Interviewer: The target is a PIN domain nuclease from a Longimicrobium toxin-antitoxin system: MNRVLLDTHTFLWLTLEDGRLSSAARAMIDAEDTRALVSIVSLWEIGIKSGIGKLDLPDDFDSFVAAELRKRAIAILDLELAHVYRVHALPLHHRDPFDRMLVAQSLAEGIPVVGRDRELDAYGVDRRW

The starting design is a 63-residue minibinder: MSEEEIFDKLFDEFKDESFDEMLEDIIEIMPKKGSNTITVDDMRELFKKFIKNFRKYLKEKLK

In silico complex, binder last:
């Protein structure tokens, strides 16, 4: 079973059925031998944006997430102390702290990231799009 | 600059300024659980705190 970590935008485009999700990314996420993961950090960012009115979800945050994770069999990648320690070692190529934590999780767990943002490449993550 | 663009800029700035506090809050929770893992339920309280602090930040910046 191959694991892939969805970045925040990829998770949103997948769950909101947004056309910005590439055909290749969709095929990769849907592959039978693949388990998609969403980071707890991405869920935190989505919850904040929804809570301050910056992101419109079709339901309240808790209901939306629970339904989409179940519907698509997406697992949550929890945050571990080892991930926090790795974020301190990251160079400052990208200043967004949520993205830096996601990168740290990807590197610590050896899990590729499905995401369109080429700026993540500077950290040496295995980014797929 | 539109009101939405100002809001976005302040949110990004607040995220950057909050980073160390976010890490400290996460680290504070772990020993209390006897675990090195933070779950979605644990994050819910941090999420509420973040929003409360961001709203305070907005009030100060938009005075």

Where do they meet?

Designer: Two binder helices and their connecting loop cover a largely hydrophobic surface that includes the target's Trp44, Ile48, Ile52 and Phe98, with charged residues around it. All structures and effects here come from computational prediction, not measurement.

Interviewer: Each step modifies the best design so far, the parent. How does the binder fare with Phe19Glu and Arg44Lys?

Designer: In the first helix, Phe19 touches the target's Val87, Pro97 and Met101; in the second, Arg44 pairs with its Asp62. The variant is predicted to bind far more tightly and becomes the parent. Lys44 keeps that pairing, while Glu19 trades Met101 for a salt bridge to the target's Arg100, a plausible source of the gain.

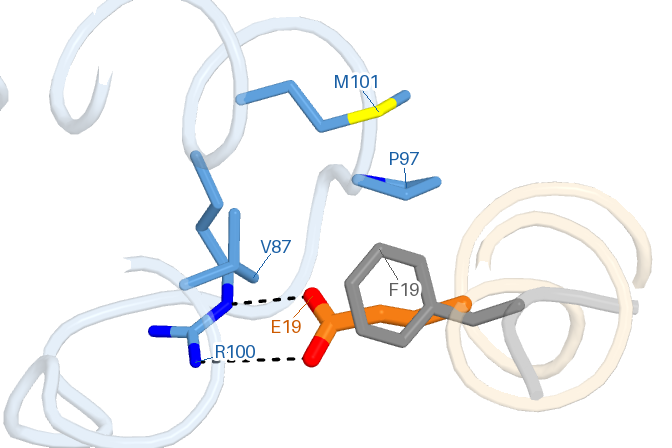
Phe19Glu beside the target's Val87, Pro97, Arg100 and Met101, with the old side chain gray, the new one orange and target residues blue. These views use one predicted model apiece and draw its polar contacts as dashes; only those that persist from model to model count as bonds in the text.

Interviewer: What follows from Glu17Gln and Asn36Phe?

Designer: Glu17 grazes the target's Arg95, and the loop's Asn36 makes a backbone hydrogen bond with its Leu81. Predicted binding is comparable, so the parent stays. Gln17 has no lasting contact, and Phe36 replaces the bond with packing, perhaps an even trade.

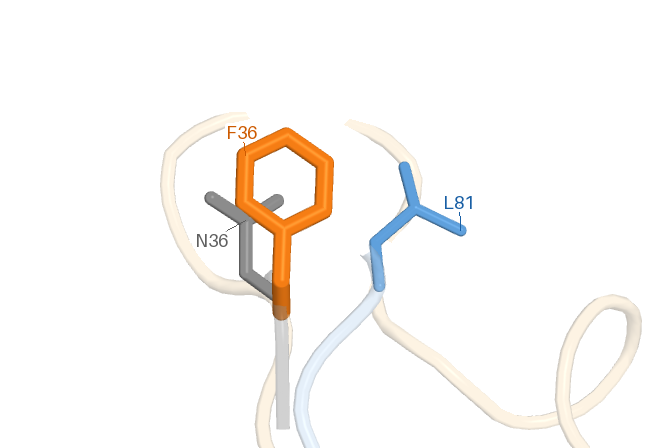
Asn36Phe beside the target's Leu81.

Interviewer: How would Asp8Trp, Met30Trp and Ile51Thr change engagement?

Designer: Asp8 forms a salt bridge with the target's Lys54, Met30 touches its Glu80 and Leu81, and Ile51 its Ile48, Gly51 and Ile52. Modelled engagement weakens greatly. Both tryptophans find packing, but that bridge and the backbone bond at binder Asn36 disappear, and Thr51 reaches only Ile52. Any of these losses could matter.

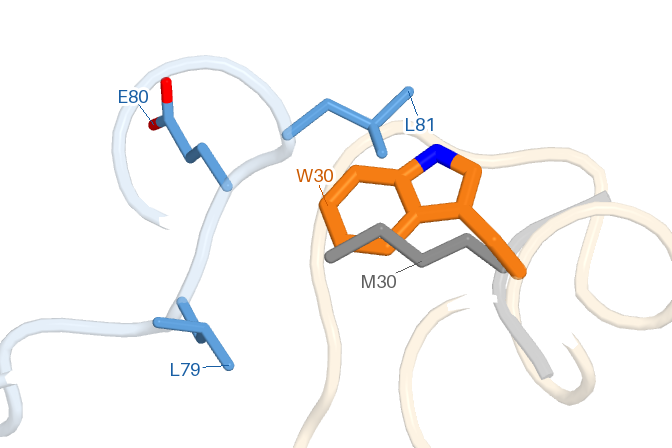
Met30Trp with the target's Leu79, Glu80 and Leu81.

Interviewer: Do Asp8Ala and Leu46Ile make a better or worse binder?

Designer: Asp8 pairs with the target's Lys54, and Leu46 rests on its Trp44. The prediction is a much worse binder. Ala8 touches Lys54 but offers no charge, and Ile46, branching nearer the backbone, loses Trp44. Either could be responsible.

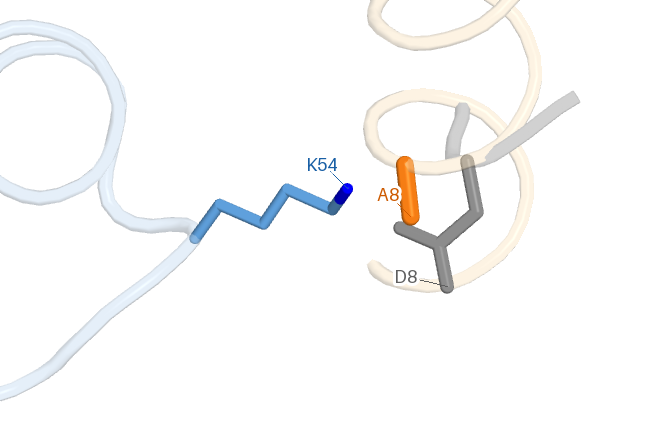
Asp8Ala beside the target's Lys54.

Interviewer: How does a variant with Phe47Trp and Phe54Ile bind?

Designer: Phe47 contacts the target's Trp44, Gly47, Ile48 and Phe61, while Phe54 covers its Ile52. It is expected to bind far more weakly. Trp47 keeps the same partners, but Ile54 hardly reaches Ile52. Lost coverage may be the cost, though tryptophan's bulk could contribute.

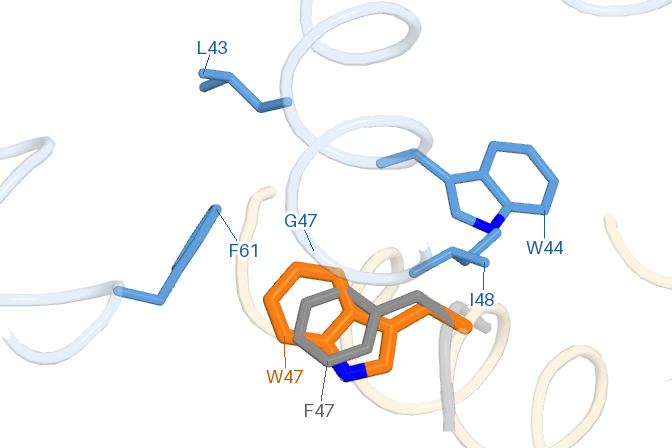
Phe47Trp among the target's Leu43, Trp44, Gly47, Ile48 and Phe61.

Interviewer: And following Phe11Leu and Leu46Glu?

Designer: Phe11 lies against the target's Ile48, Lys49, Ile52 and Lys54, and Leu46 against its Trp44. Predicted binding is far worse, with no reliable placement of the binder. New contacts cannot be read, but removing a ring and putting charge into a hydrophobic contact could each be disruptive.

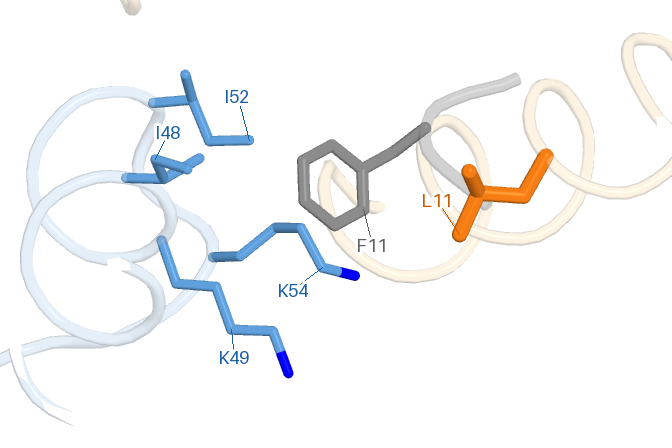
Phe11Leu overlaid on the parent's pose, with the target's Ile48, Lys49, Ile52 and Lys54.

Interviewer: What do Glu19Asp and Thr37Gln do to engagement?

Designer: Glu19 touches the target's Val87 and Pro97 and pairs with its Arg100; the loop's Thr37 touches its Asp78. Computed engagement drops sharply. Gln37 adds a hydrogen bond to the target's Glu80, but Asp19 retains only Pro97. Aspartate, one carbon shorter, probably cannot reach Arg100.

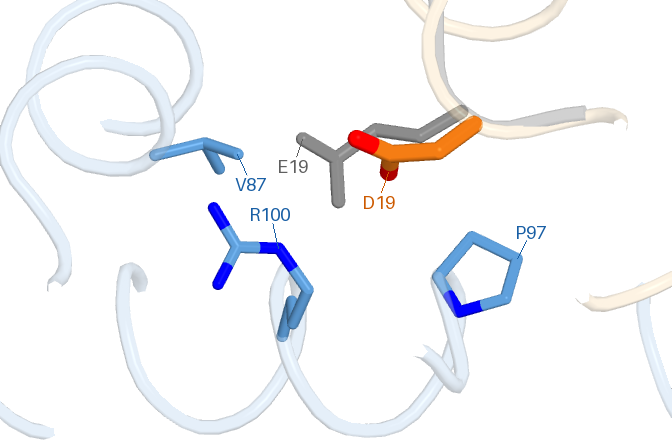
Glu19Asp near the target's Val87, Pro97 and Arg100.

Interviewer: Better or worse with Phe11Asn and Arg55Phe?

Designer: Phe11 occupies the patch around the target's Ile48 and Ile52, and Arg55 hydrogen-bonds to the backbone of its Gly51. The model gives a much worse binder, without a dependable pose. Small, polar asparagine probably covers that patch poorly, though the two effects are not separated.

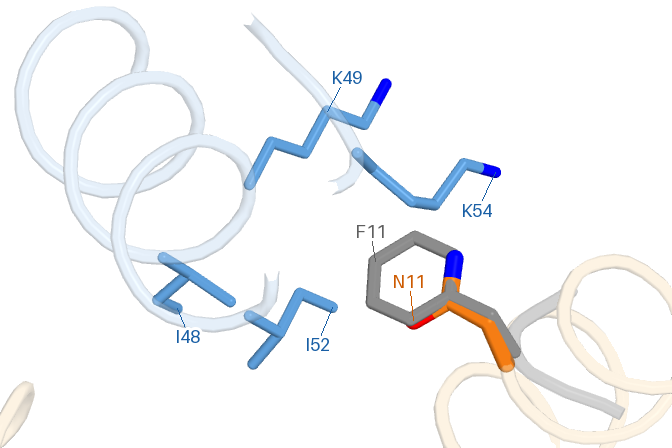
Phe11Asn with the target's Ile48, Lys49, Ile52 and Lys54.

Interviewer: How does it bind with Phe11Tyr and Lys63Gln?

Designer: Phe11 has those same neighbors, and the terminal Lys63 has no regular target contact. The variant is predicted to bind more tightly and is the new parent. Tyr11 preserves the ring's contacts, and Gln63 stays free. An aromatic seems to suit position 11, but the contacts do not explain the gain.

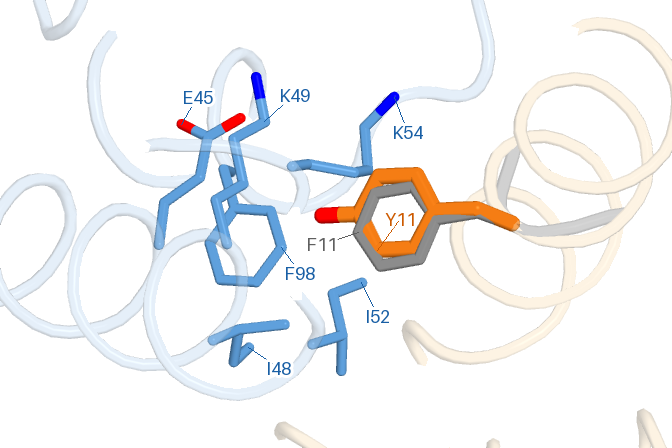
Phe11Tyr among the target's Glu45, Ile48, Lys49, Ile52, Lys54 and Phe98.

Interviewer: What follows Val40Leu, Phe47Arg and Arg55Tyr?

Designer: Val40 brushes the target's Ile40 and Ile76, Phe47 sits by its Trp44 and Phe61, and Arg55 now has no stable partner. Expected binding is comparable, so none is kept. Leu40 meets the target's Ile40 and Leu43, and Tyr55 its Ile52. Arg47 loses Trp44 but holds the ring's other partners, probably through its long hydrocarbon stem.

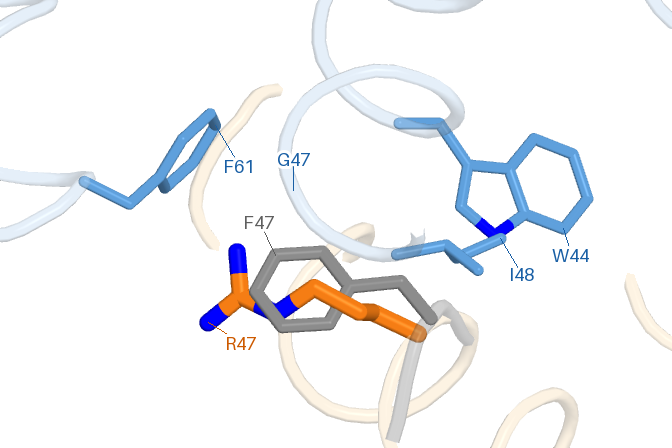
Phe47Arg with the target's Trp44, Gly47, Ile48 and Phe61.

Interviewer: How would Ile27Leu, Phe47Arg and Asn53Arg affect engagement?

Designer: Ile27 touches the target's Val84, Phe47 is as before, and Asn53 has no partner. Predicted engagement strengthens, and all three enter the parent. Leu27 keeps Val84, Arg47 again loses Trp44, and Arg53 stays free. Binder Met22 and Ile26 now reach the target's Met101, while Tyr11 loses its Ile48. Repacking may help, but no single replacement earns the credit.

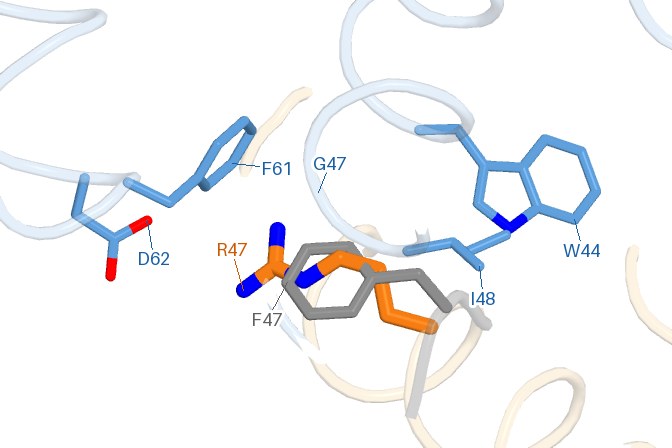
Phe47Arg near the target's Trp44, Gly47, Ile48, Phe61 and Asp62.

Interviewer: Better or worse with Lys56Ala and Leu58Tyr?

Designer: Both sit in the second helix without persistent target contacts. Predicted binding is neither better nor worse, and the parent stands. The new residues also stay clear, which may explain it, although binder Lys44 loses its bridge to the target's Asp62.

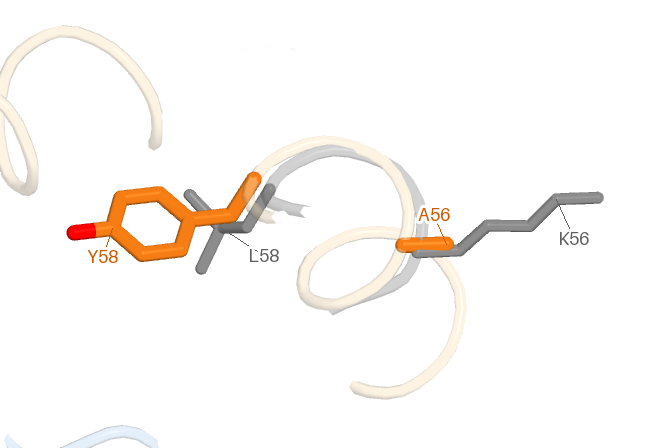
Lys56Ala and Leu58Tyr, with no target residue close enough to draw.

Interviewer: How does a variant with Asp12Glu, Lys32Glu and Arg55Tyr bind?

Designer: Asp12 and Lys32 have no steady partners, and Arg55 skims the target's Gly51. It is modelled to bind much as the parent does. Neither glutamate engages, and Tyr55 reaches the target's Ile52, apparently adding little to an already covered residue.

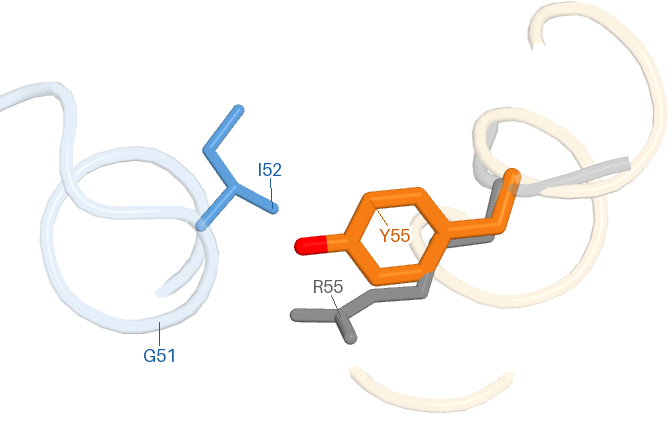
Arg55Tyr beside the target's Gly51 and Ile52.

Interviewer: And following Phe7His with Arg55Tyr?

Designer: Phe7 touches the target's Ile52, and Arg55 lies near its Gly51. Computed binding is comparable. His7 loses contact while Tyr55 picks up Ile52, so either Phe7 is dispensable or the changes offset each other.

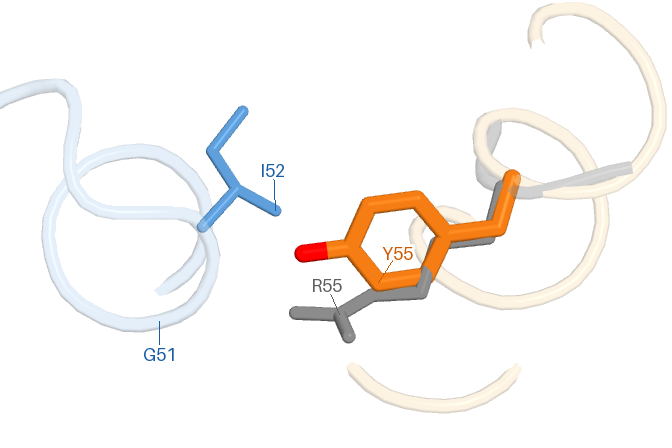
Arg55Tyr with the target's Gly51 and Ile52.

Interviewer: How do Asp16Tyr, Leu46Trp and Arg47Met affect engagement?

Designer: Asp16 touches the target's Arg95, near its like-charged Asp96. Leu46 contacts its Trp44, and Arg47 its Gly47, Ile48 and Phe61. Predicted engagement weakens greatly. Tyr16 shifts to Asp96, Trp46 adds the target's Leu79, and Met47 reaches Trp44, yet the binder's loop loses contacts. Bulk at position 46 may displace it, but that is uncertain.

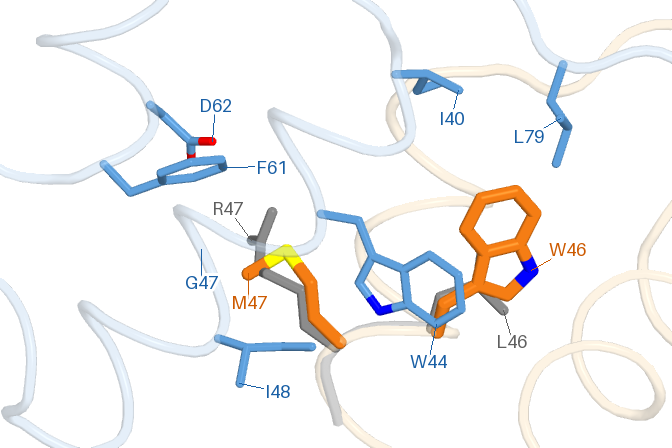
Arg47Met and Leu46Trp amid target residues including Trp44, Ile48, Phe61 and Leu79.

Interviewer: Better or worse with Ile26Val, Phe50Met and Arg55Phe?

Designer: Ile26 touches the target's Trp44, Leu79 and Met101, Phe50 its Ile48 and Phe98, and Arg55 just reaches its Gly51. The predicted binder is comparable and is not kept. Val26 loses Met101, Met50 exchanges Phe98 for Trp44, and Phe55 meets the target's Ile52. Hydrophobic coverage seems merely redistributed. Tolerance of Phe55 here also points toward Phe11Asn as the earlier problem.

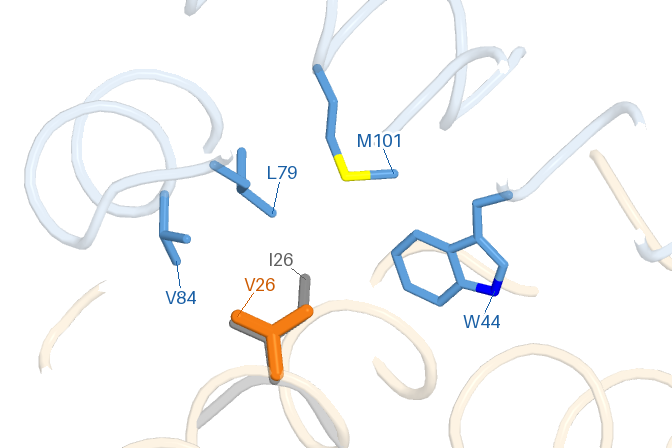
Ile26Val with the target's Trp44, Leu79, Val84 and Met101.

Interviewer: How does it bind with Asp16Leu and Arg55Tyr?

Designer: Asp16 lies by the target's Arg95 and Asp96, and Arg55 by its Gly51. It is expected to bind about as the parent does. Leu16 touches both neighbors, and Tyr55 again meets the target's Ile52. Removing the like-charge pairing brings no evident benefit, so that repulsion is probably mild.

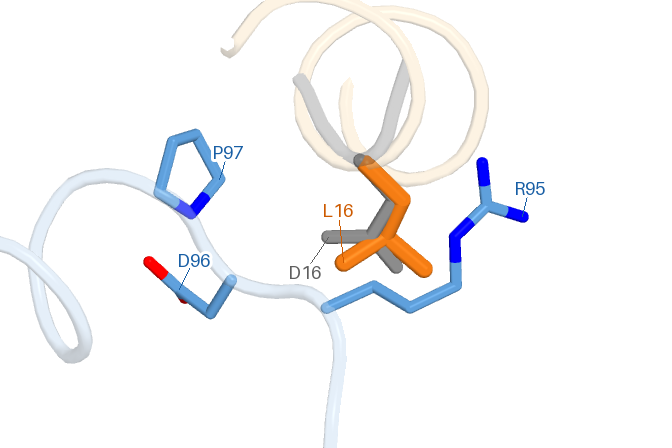
Asp16Leu near the target's Arg95, Asp96 and Pro97.

Interviewer: What follows Asn36Leu and Leu46Ala?

Designer: Asn36 touches the target's Leu81 and bonds to its backbone; Leu46 leans on its Trp44. Predicted binding is worse. Leu36 keeps both interactions, and Ala46 still touches Trp44, presumably over less area. Binder Thr37 also loses a hydrogen bond to the target's Glu80, so the cause may be shared.

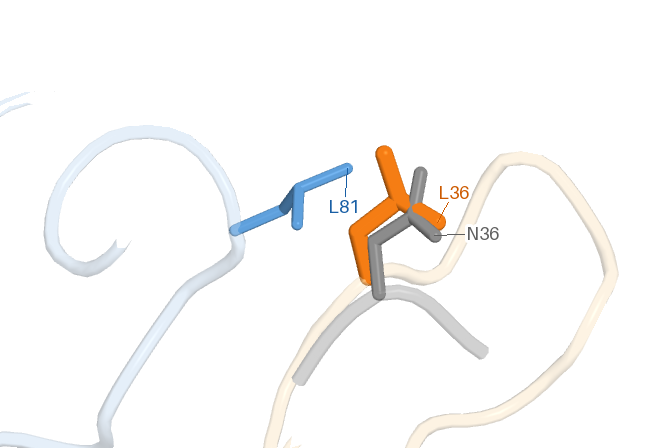
Asn36Leu beside the target's Leu81.

Interviewer: Which design is best overall?

Designer: The one carrying Phe11Tyr, Phe19Glu, Ile27Leu, Arg44Lys, Phe47Arg, Asn53Arg and Lys63Gln. It has a confidently modelled interface and is predicted to bind far better than the start: MSEEEIFDKLYDEFKDESEDEMLEDILEIMPKKGSNTITVDDMKELRKKFIKRFRKYLKEKLQ

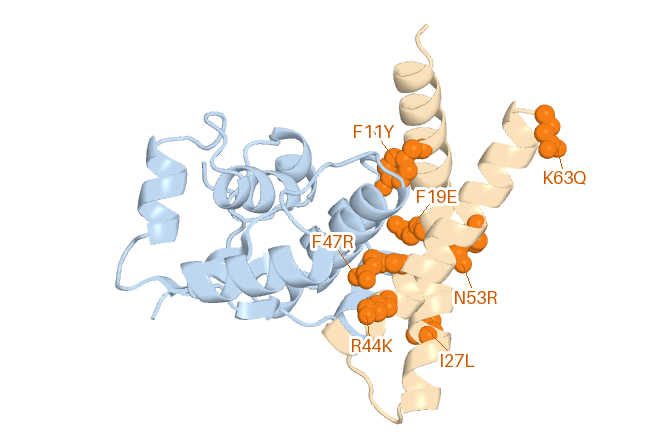
The final complex, with the target pale blue, the binder pale orange and side chains that differ from the start as orange spheres.

Interviewer: What does this target want from a binder?

Designer: The predictions favor an aromatic at binder position 11, beside the target's Ile52, and acids that reach its positive charges: Glu19 for Arg100 and Asp8 for Lys54. They favor Leu46 against the target's Trp44, with hydrophobic support from binder positions 22, 26, 43, 50, 51 and 54, and a loop whose backbone pairs with the target's Leu79 and Leu81. Binder position 47 accepts phenylalanine or arginine, and 55 is permissive.

They argue against losing the ring at 11, shortening Glu19, removing the charge at 8 or replacing Leu46, though each was tested only alongside other replacements. Extra bulk or added contacts alone do not ensure better predicted binding.